Mutations in a minibinder against a glucose-specific PTS system IIA component

The target was the glucose-specific PTS system IIA component from Lactobacillales.

Target sequence: MFSFLKKKKTVLHSPADGQLVPLTKVEDPVFSQGMMGPGIAVLPSSDDIYSPVEGTVTNVFPTKHAIGLKTKDDKDVLLHFGIDTVELKGEGFEVFVDVDDKVQTDTLLARMDRAYLKEHEKADTLMVLFPEEKEFPTVEEKTVKANDELFELD

Starting binder sequence: NKLEEQLEYIIDKMESLIDIIKDFAEHDHDEDEYERILEFIAAELGEIKFMFRAFVKRVLEEIEEQQ

Structure prediction before any mutation:
């Protein structure tokens, strides 16, 4: 079997325009205390959400507030739209991909209606989470654009 | 400790979801309401699954660090 062939390493890109912040700055202990693993947060300035990694869609949550991905080197990724947004039960989200779709870092995955979230008092923070990673680069706050390359993961 | 806090949070989420299911079962609902609540439950279980995978990874790391 060819499982020992070099797999393409994961390069993390920003899923949206906005402000990159470390997860520890997110005002929800599920994310800030690493309960879903390490990762990044982006405080978005636009509604379009792109894939943060090259890989395959493994899950589209029925409430459309999160998407699961698998990278080429078999990392599990959860892209989570907002905080407590499962409670919106699909309202405010439009998802353009299905399970088993292959994606690139310039693939539009979803749109999050930030005005709708604000109207319903939900934070629109985007989180990119790696539940099975143990080490993660230090995240420094900065302005980012969708598809900006952030760092490579081992 | 932190691992115990993570586990208790996962358990609390499961218990809250059970309570939601029980409360929903005590009332009449139309078909659209049933569909929406089932989707909500499935999504909550999906999030619990991700938290549990992260928790297990931390437990395994703790065991390795003690060796």
């Amino acid at each position: 079997m060819f499982s020992f062939l070099k797999k393409k390493k994961t390069v993390l890109h920003s899923p949206a325009d906005g402000q990159l912040v470390p997860l520890t700055k997110v005002e929800d202990p599920v994310f800030s205390q690493g309960m879903m693993g390490p990762g990044i947060a982006v405080l978005p300035s636009s509604d379009d959400i792109y894939s943060p990694v090259e890989g395959t869609v493994t899950n589209v949550f029925p409430t459309k507030h999160a998407i699961g991905l698998k990278t080429k080197d078999d990392k599990d990724v959860l892209l989570h739209f907002g905080i407590d947004t499962v409670e919106l039960k699909g309202e405010g989200f439009e998802v353009f991909v299905d399970v088993d779709d292959k994606v690139q870092t310039d693939t539009l995955l979803a749109r999050m209606d930030r005005a709708y979230l604000k109207e319903h008092e939900k934070a629109d923070t985007l989180m990119v989470l790696f539940p099975e990673e143990k080490e993660f680069p230090t995240v420094e706050e900065k302005t980012v654009k969708a598809n900006d390359e952030l760092f490579e993961l081992d | 400790n932190k691992l115990e806090e993570q586990l208790e949070y996962i358990i609390d989420k499961m218990e809250s979801l059970i309570d939601i299911i029980k409360d929903f079962a005590e009332h009449d609902h139309d078909e659209d309401e049933y569909e929406r609540i089932l989707e909500f439950i499935a999504a909550e279980l999906g999030e619990i699954k991700f938290m549990f995978r992260a928790f297990v990874k931390r437990v395994l790391e703790e065991i390795e660090e003690q060796q």

All structures and changes in binding described here were predicted, not measured.

The first candidate changed binder phenylalanine 50 to leucine, and its predicted affinity was compromised. Phe50, in the second helix, had rested against target Phe61, Leu78 and Pro131. Leucine kept Leu78 and met target Met36 but lost Phe61 and Pro131, suggesting that this hydrophobic patch preferred a larger, aromatic side chain. Phenylalanine was retained.

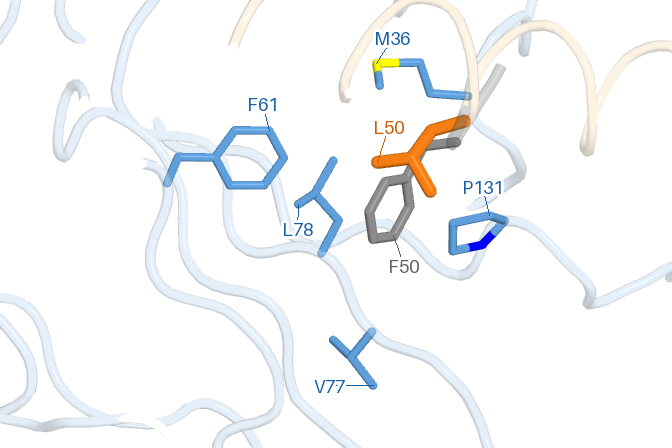
Phenylalanine 50 to leucine, with the old side chain in gray, the new one in orange, and target residues including Phe61, Leu78 and Pro131 in blue. Throughout, dashed lines are the polar contacts of just the one model drawn; the discussion ignores those that don't recur across predictions.

The glycine 46 to leucine variant was expected to bind more tightly than the parent sequence. Glycine, a helical turn before position 50, had only grazed target Phe61, whereas leucine lay against both Phe61 and Asn59 of the target, probably filling vacant space beside the ring. This candidate became the parent sequence.

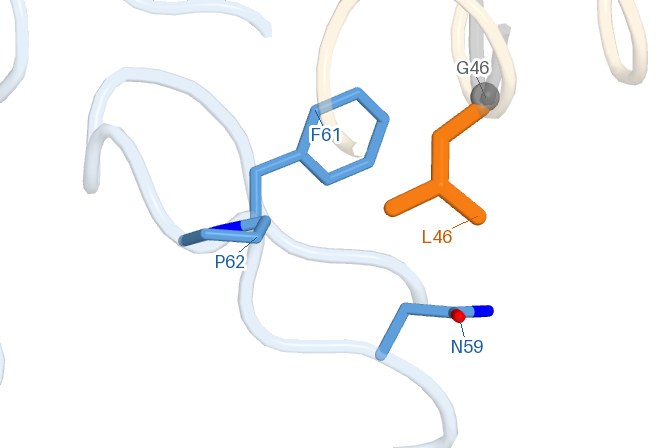
Glycine 46 to leucine, with target Asn59, Phe61 and Pro62.

Mutating arginine 53 to lysine and lysine 57 to threonine was predicted to benefit binding. In the parent sequence, Arg53 formed a salt bridge with target Glu132; Lys53 paired with target Asp76 while still touching Glu132. Thr57 kept its predecessor's contact with Glu132 and added target Lys134, which also gained a salt bridge to binder Glu64. Removing a positive charge near Lys134 may have helped, although neither mutation was tested alone. Both were carried forward.

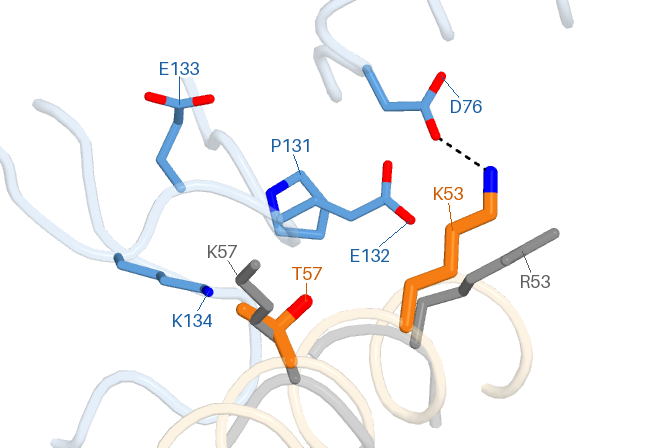
Arginine 53 to lysine and lysine 57 to threonine, with target Asp76, Glu132 and Lys134.

Together, tyrosine 9 to lysine, lysine 49 to glutamine, alanine 54 to methionine and threonine 57 to glutamine greatly weakened modelled binding. The binder could not be placed reliably, so its new contacts were unknown. Tyr9, in the first helix, had covered target Val30 and Met35, and Ala54 had sat against target Met36 and Pro131. Crowding at position 54 was one possible cause among several, and the set was discarded.

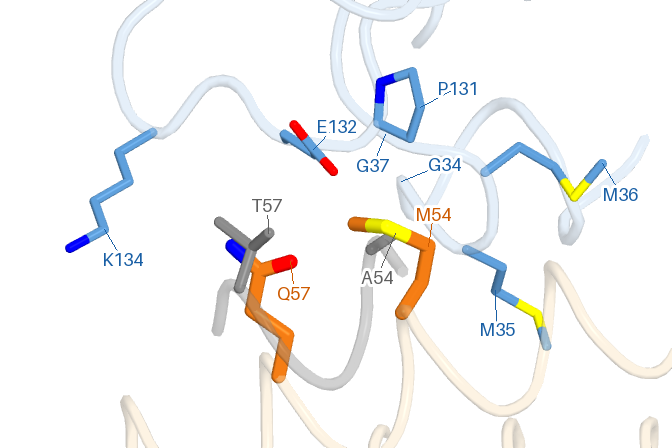
Alanine 54 to methionine and threonine 57 to glutamine, with target Met36, Pro131, Glu132 and Lys134.

A candidate combining glutamine 6 to phenylalanine, phenylalanine 40 to aspartate, alanine 43 to isoleucine and lysine 53 to asparagine gave a predicted loss of affinity. Asp40 gave up the contact with target Val86, Asn53 reduced the salt bridge with target Asp76 to a hydrogen bond, and binder Glu47 lost its hydrogen bonds to target His65 and His80. These losses apparently outweighed gains such as Ile43 reaching target Pro62 and Val86. The parent sequence was kept.

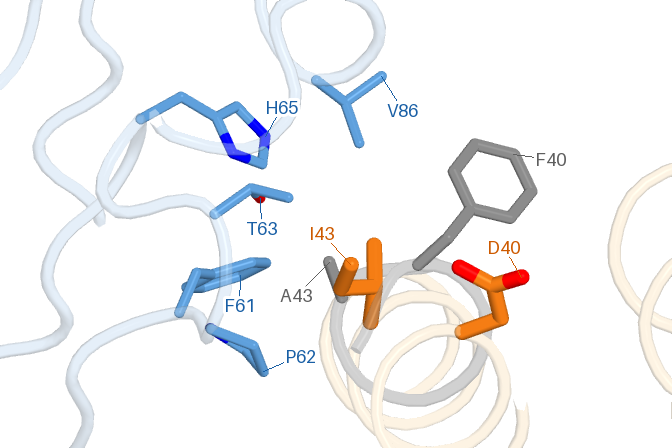
Phenylalanine 40 to aspartate and alanine 43 to isoleucine, with target Pro62, Thr63 and Val86.

With glutamate 5 to arginine, predicted affinity was essentially unaltered. Either residue merely brushed target Gln33, probably too marginally for the charge reversal to matter. The mutation was not kept.

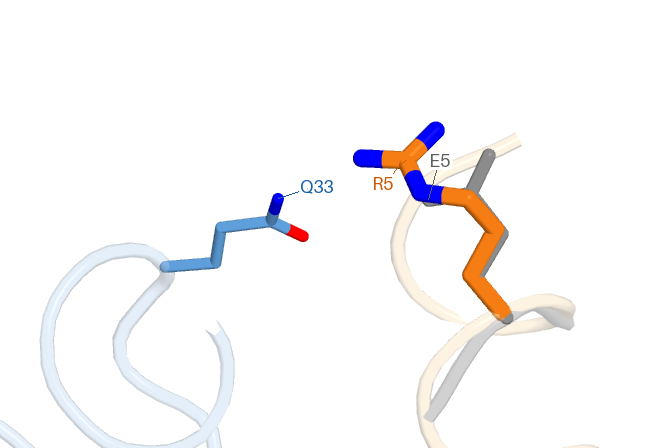
Glutamate 5 to arginine, with target Gln33.

The variant carrying leucine 46 to phenylalanine, glutamate 47 to arginine, alanine 54 to isoleucine and threonine 57 to tyrosine was expected to bind far less tightly than the parent sequence. No dependable model of the complex emerged. Arginine removed the carboxylate that had bonded to target His65 and His80, and the other mutations added bulk at existing contacts. Any of these could have been responsible, and all were dropped.

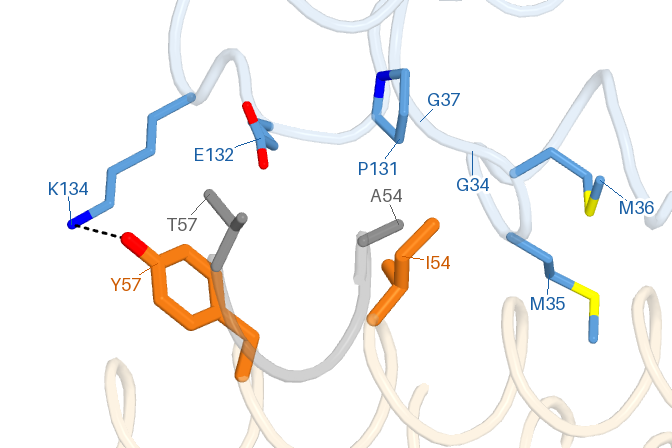
Alanine 54 to isoleucine and threonine 57 to tyrosine, with target Met36, Pro131, Glu132 and Lys134.

Changing arginine 58 to tyrosine and glutamate 61 to proline was detrimental to computed binding. Arg58 had hydrogen-bonded to the backbone of target Glu133, whereas Tyr58 only skimmed target Gly34. Pro61 still touched target Lys134, but the salt bridge from binder Glu64 to that lysine disappeared, perhaps because proline disturbed the helix. Neither mutation was retained.

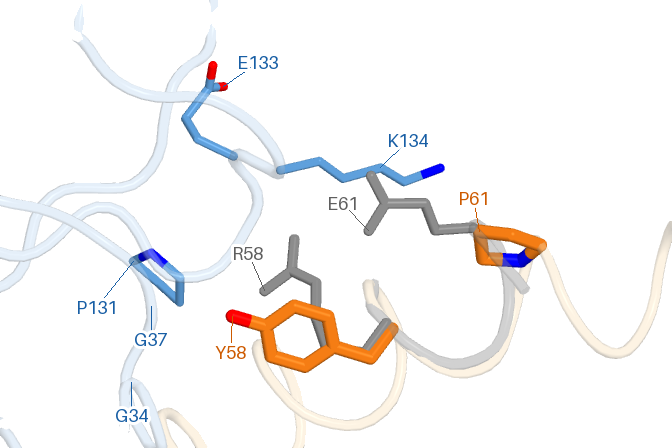
Arginine 58 to tyrosine and glutamate 61 to proline, with target Gly34, Glu133 and Lys134.

Glutamine 6 to methionine gave a predicted affinity on a par with the parent sequence. Both side chains leaned on target Met35. Binder Glu47 lost its contact with target Phe61 and its hydrogen bond to target His65, and the contacts did not explain why this had no evident cost. Glutamine stayed.

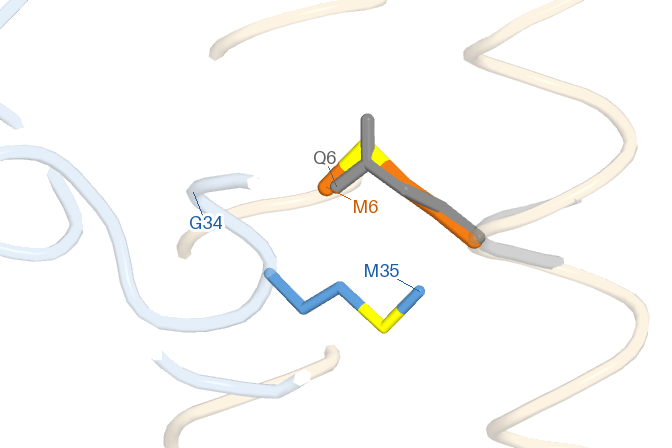
Glutamine 6 to methionine, with target Gly34 and Met35.

Tyrosine 9 to valine with arginine 58 to lysine left modelled binding much as it was. Val9 held target Met35 but no longer reached Val30, and Lys58 bonded to the target backbone at Gly34 instead of Glu133. Binder Met51 also picked up target Met35. The exchanges may have balanced out, and the pair was not adopted.

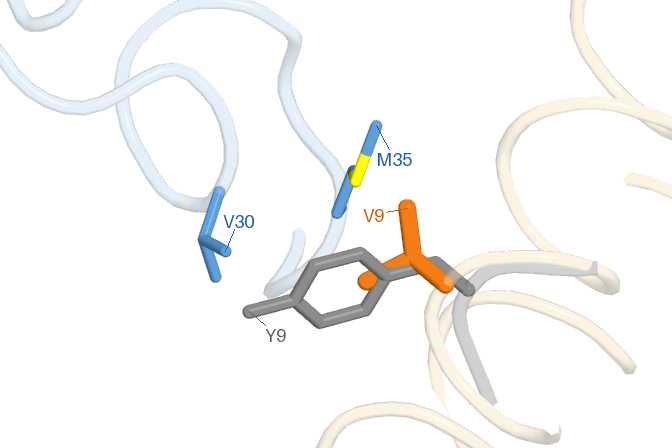
Tyrosine 9 to valine, with target Val30 and Met35.

For phenylalanine 40 to tyrosine, predicted affinity was about the same. Either ring lay on target Val86, and the hydroxyl found no new partner, so phenylalanine remained.

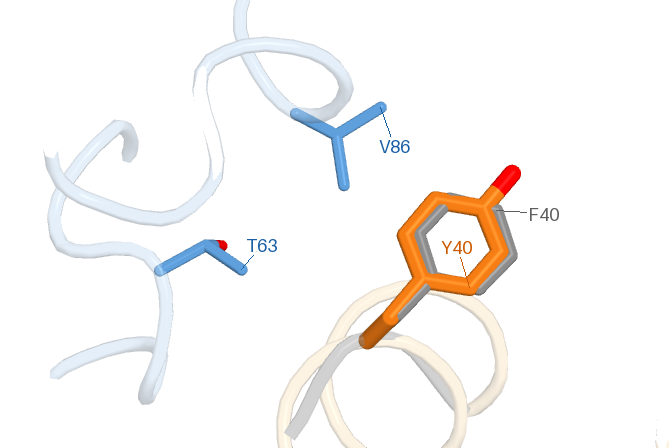
Phenylalanine 40 to tyrosine, with target Thr63 and Val86.

The glutamate 64 to asparagine variant was expected to bind about as well as the parent sequence. The salt bridge to target Lys134 gave way to a glancing contact, implying that this ion pair near the helix end contributed little. Glutamate was kept.

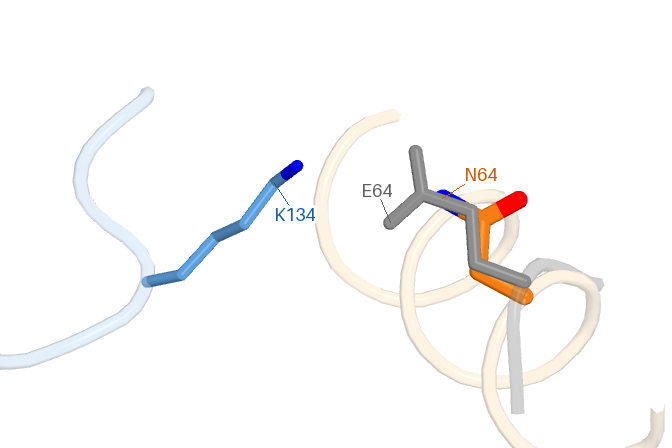
Glutamate 64 to asparagine, with target Lys134.

Combining alanine 43 to isoleucine, glutamate 44 to tyrosine, phenylalanine 50 to isoleucine and methionine 51 to valine was strongly detrimental to predicted binding. The candidate had no trustworthy placement on the target. It lacked the ring that had contacted target Met36, Phe61, Leu78 and Pro131, and its new beta-branched residues may also have destabilized the helix. The causes could not be separated, and the set was rejected.

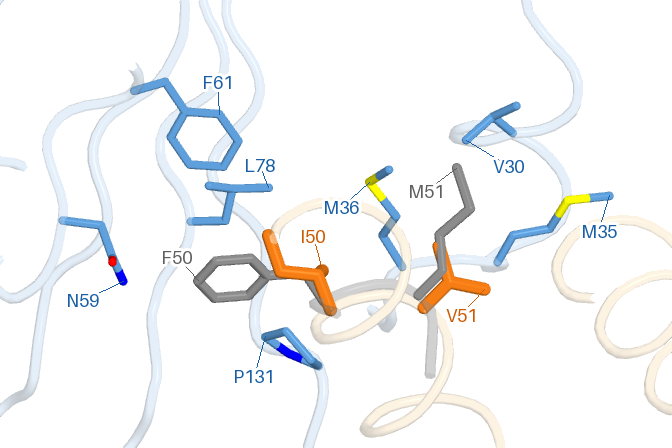
Phenylalanine 50 to isoleucine and methionine 51 to valine, with target Val30, Met36, Phe61 and Leu78.

Arginine 36 to serine, glutamate 39 to aspartate, alanine 43 to serine and phenylalanine 50 to tryptophan together strengthened modelled binding. Position 36 still scarcely reached target Lys89, and position 39 stayed against target Pro62. Where alanine had simply touched target Thr63, Ser43 added hydrogen bonds to its backbone and side chain. Trp50 left target Met36 but kept Phe61, Leu78 and Pro131 and extended to Gly68, Asp76 and Val77. The hydroxyl and the broader ring were plausible contributors, though neither was isolated. All four mutations entered the parent sequence.

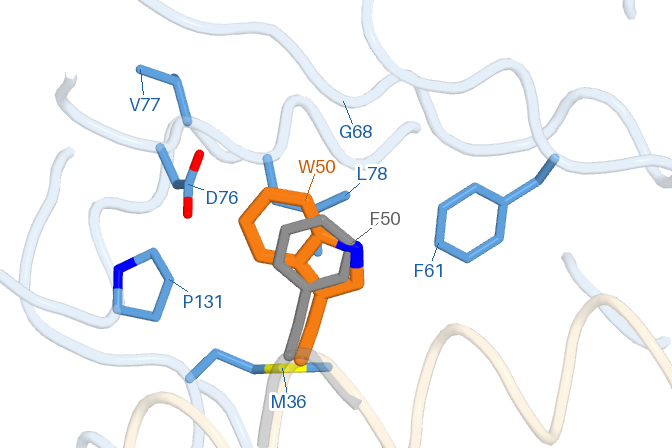
Phenylalanine 50 to tryptophan, with target Phe61, Gly68, Asp76, Val77, Leu78 and Pro131.

In this new background, glutamine 6 to methionine again gave roughly equal predicted affinity. Methionine simply took over the contact with target Met35 and was not adopted.

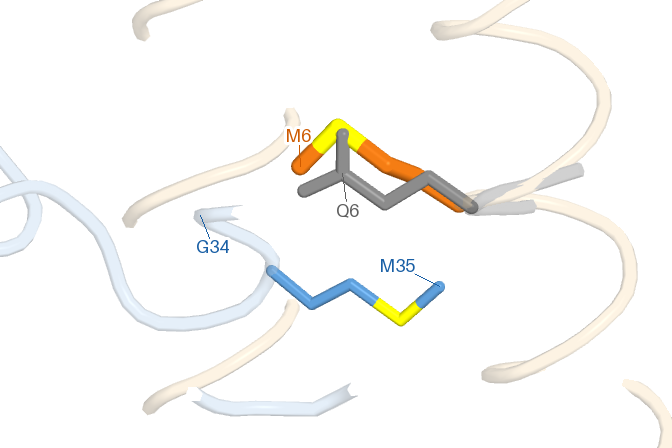
Glutamine 6 to methionine, with target Gly34 and Met35.

With glutamate 5 to arginine and phenylalanine 40 to tyrosine, computed affinity was effectively unaltered. Neither residue at position 5 engaged the target consistently, and either ring at position 40 met target Val86 and Lys89. The parent sequence stood.

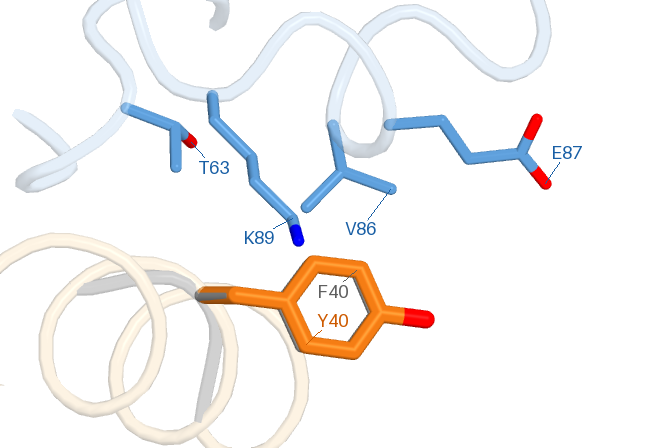
Phenylalanine 40 to tyrosine, with target Val86, Glu87 and Lys89.

The methionine 51 to alanine variant was expected to bind about as tightly as the parent sequence. Methionine had nestled against target Val30 and Met36, whereas alanine hardly reached Met35 and Met36. Target Asn59 gained a hydrogen bond to binder Trp50 and lost contact with binder Leu46. The long side chain appeared dispensable here, but it was retained.

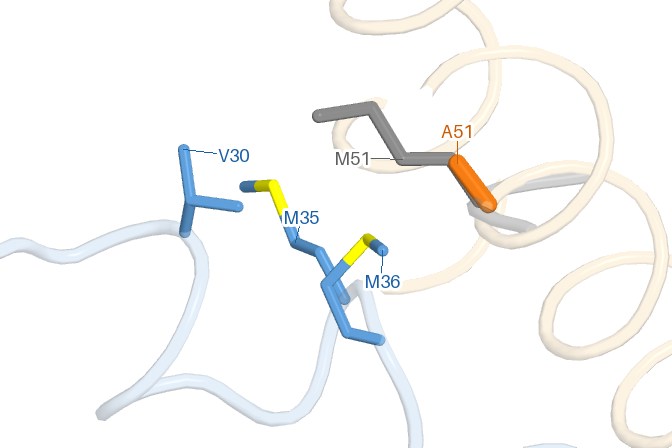
Methionine 51 to alanine, with target Val30, Met35 and Met36.

Glutamate 64 to aspartate was neutral for predicted binding. The shorter acid preserved the salt bridge with target Lys134 and was not carried forward.

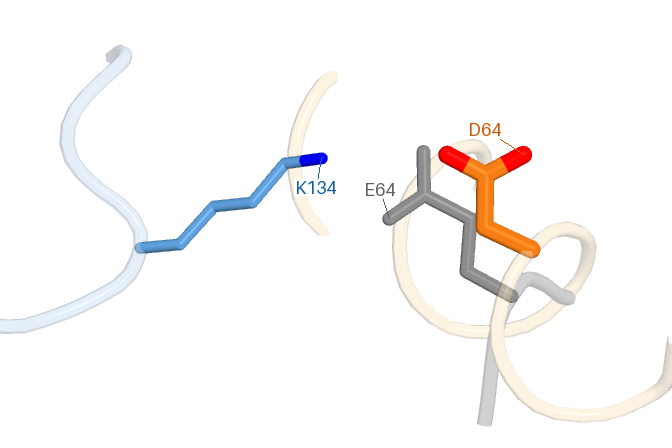
Glutamate 64 to aspartate, with target Lys134.

The best design overall carried Ser36, Asp39, Ser43, Leu46, Trp50, Lys53 and Thr57. It was predicted to bind far better than the starting binder, with a confidently modelled interface.

Final binder sequence: NKLEEQLEYIIDKMESLIDIIKDFAEHDHDEDEYESILDFIASELLEIKWMFKAFVTRVLEEIEEQQ

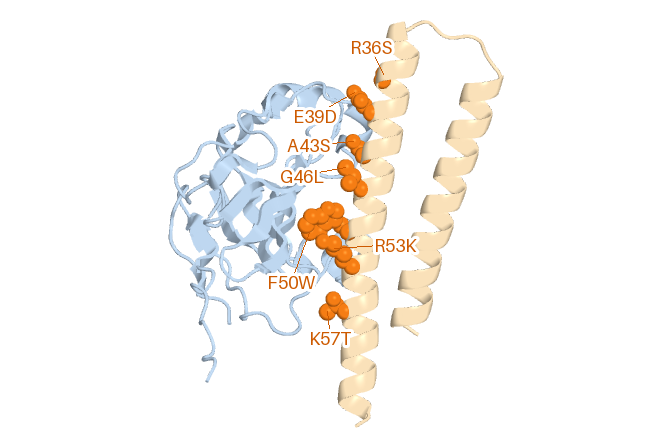
The final complex, with the target in pale blue, the binder in pale orange, and side chains that differ from the start as orange spheres.

The predictions favored an interface carried by the binder's second helix, with a large aromatic residue at position 50 against target Phe61, Leu78 and Pro131, and leucine at 46 beside target Phe61. Single mutations supported both preferences. With less certainty, combined mutations favored a small hydroxyl-bearing residue at 43 for target Thr63, glutamate at 47 for target His65 and His80, an aromatic ring at 40 over target Val86, and lysine at 53 near target Asp76 together with threonine at 57. Binder positions 5, 6, 51 and 64 tolerated change without gain. The predictions disfavored a smaller aliphatic residue at 50. Bulky residues at 54, isoleucine at 43, arginine at 47, aspartate at 40 and proline at 61 appeared only in poorer combinations, which argued for avoiding them, although their individual effects remained unresolved.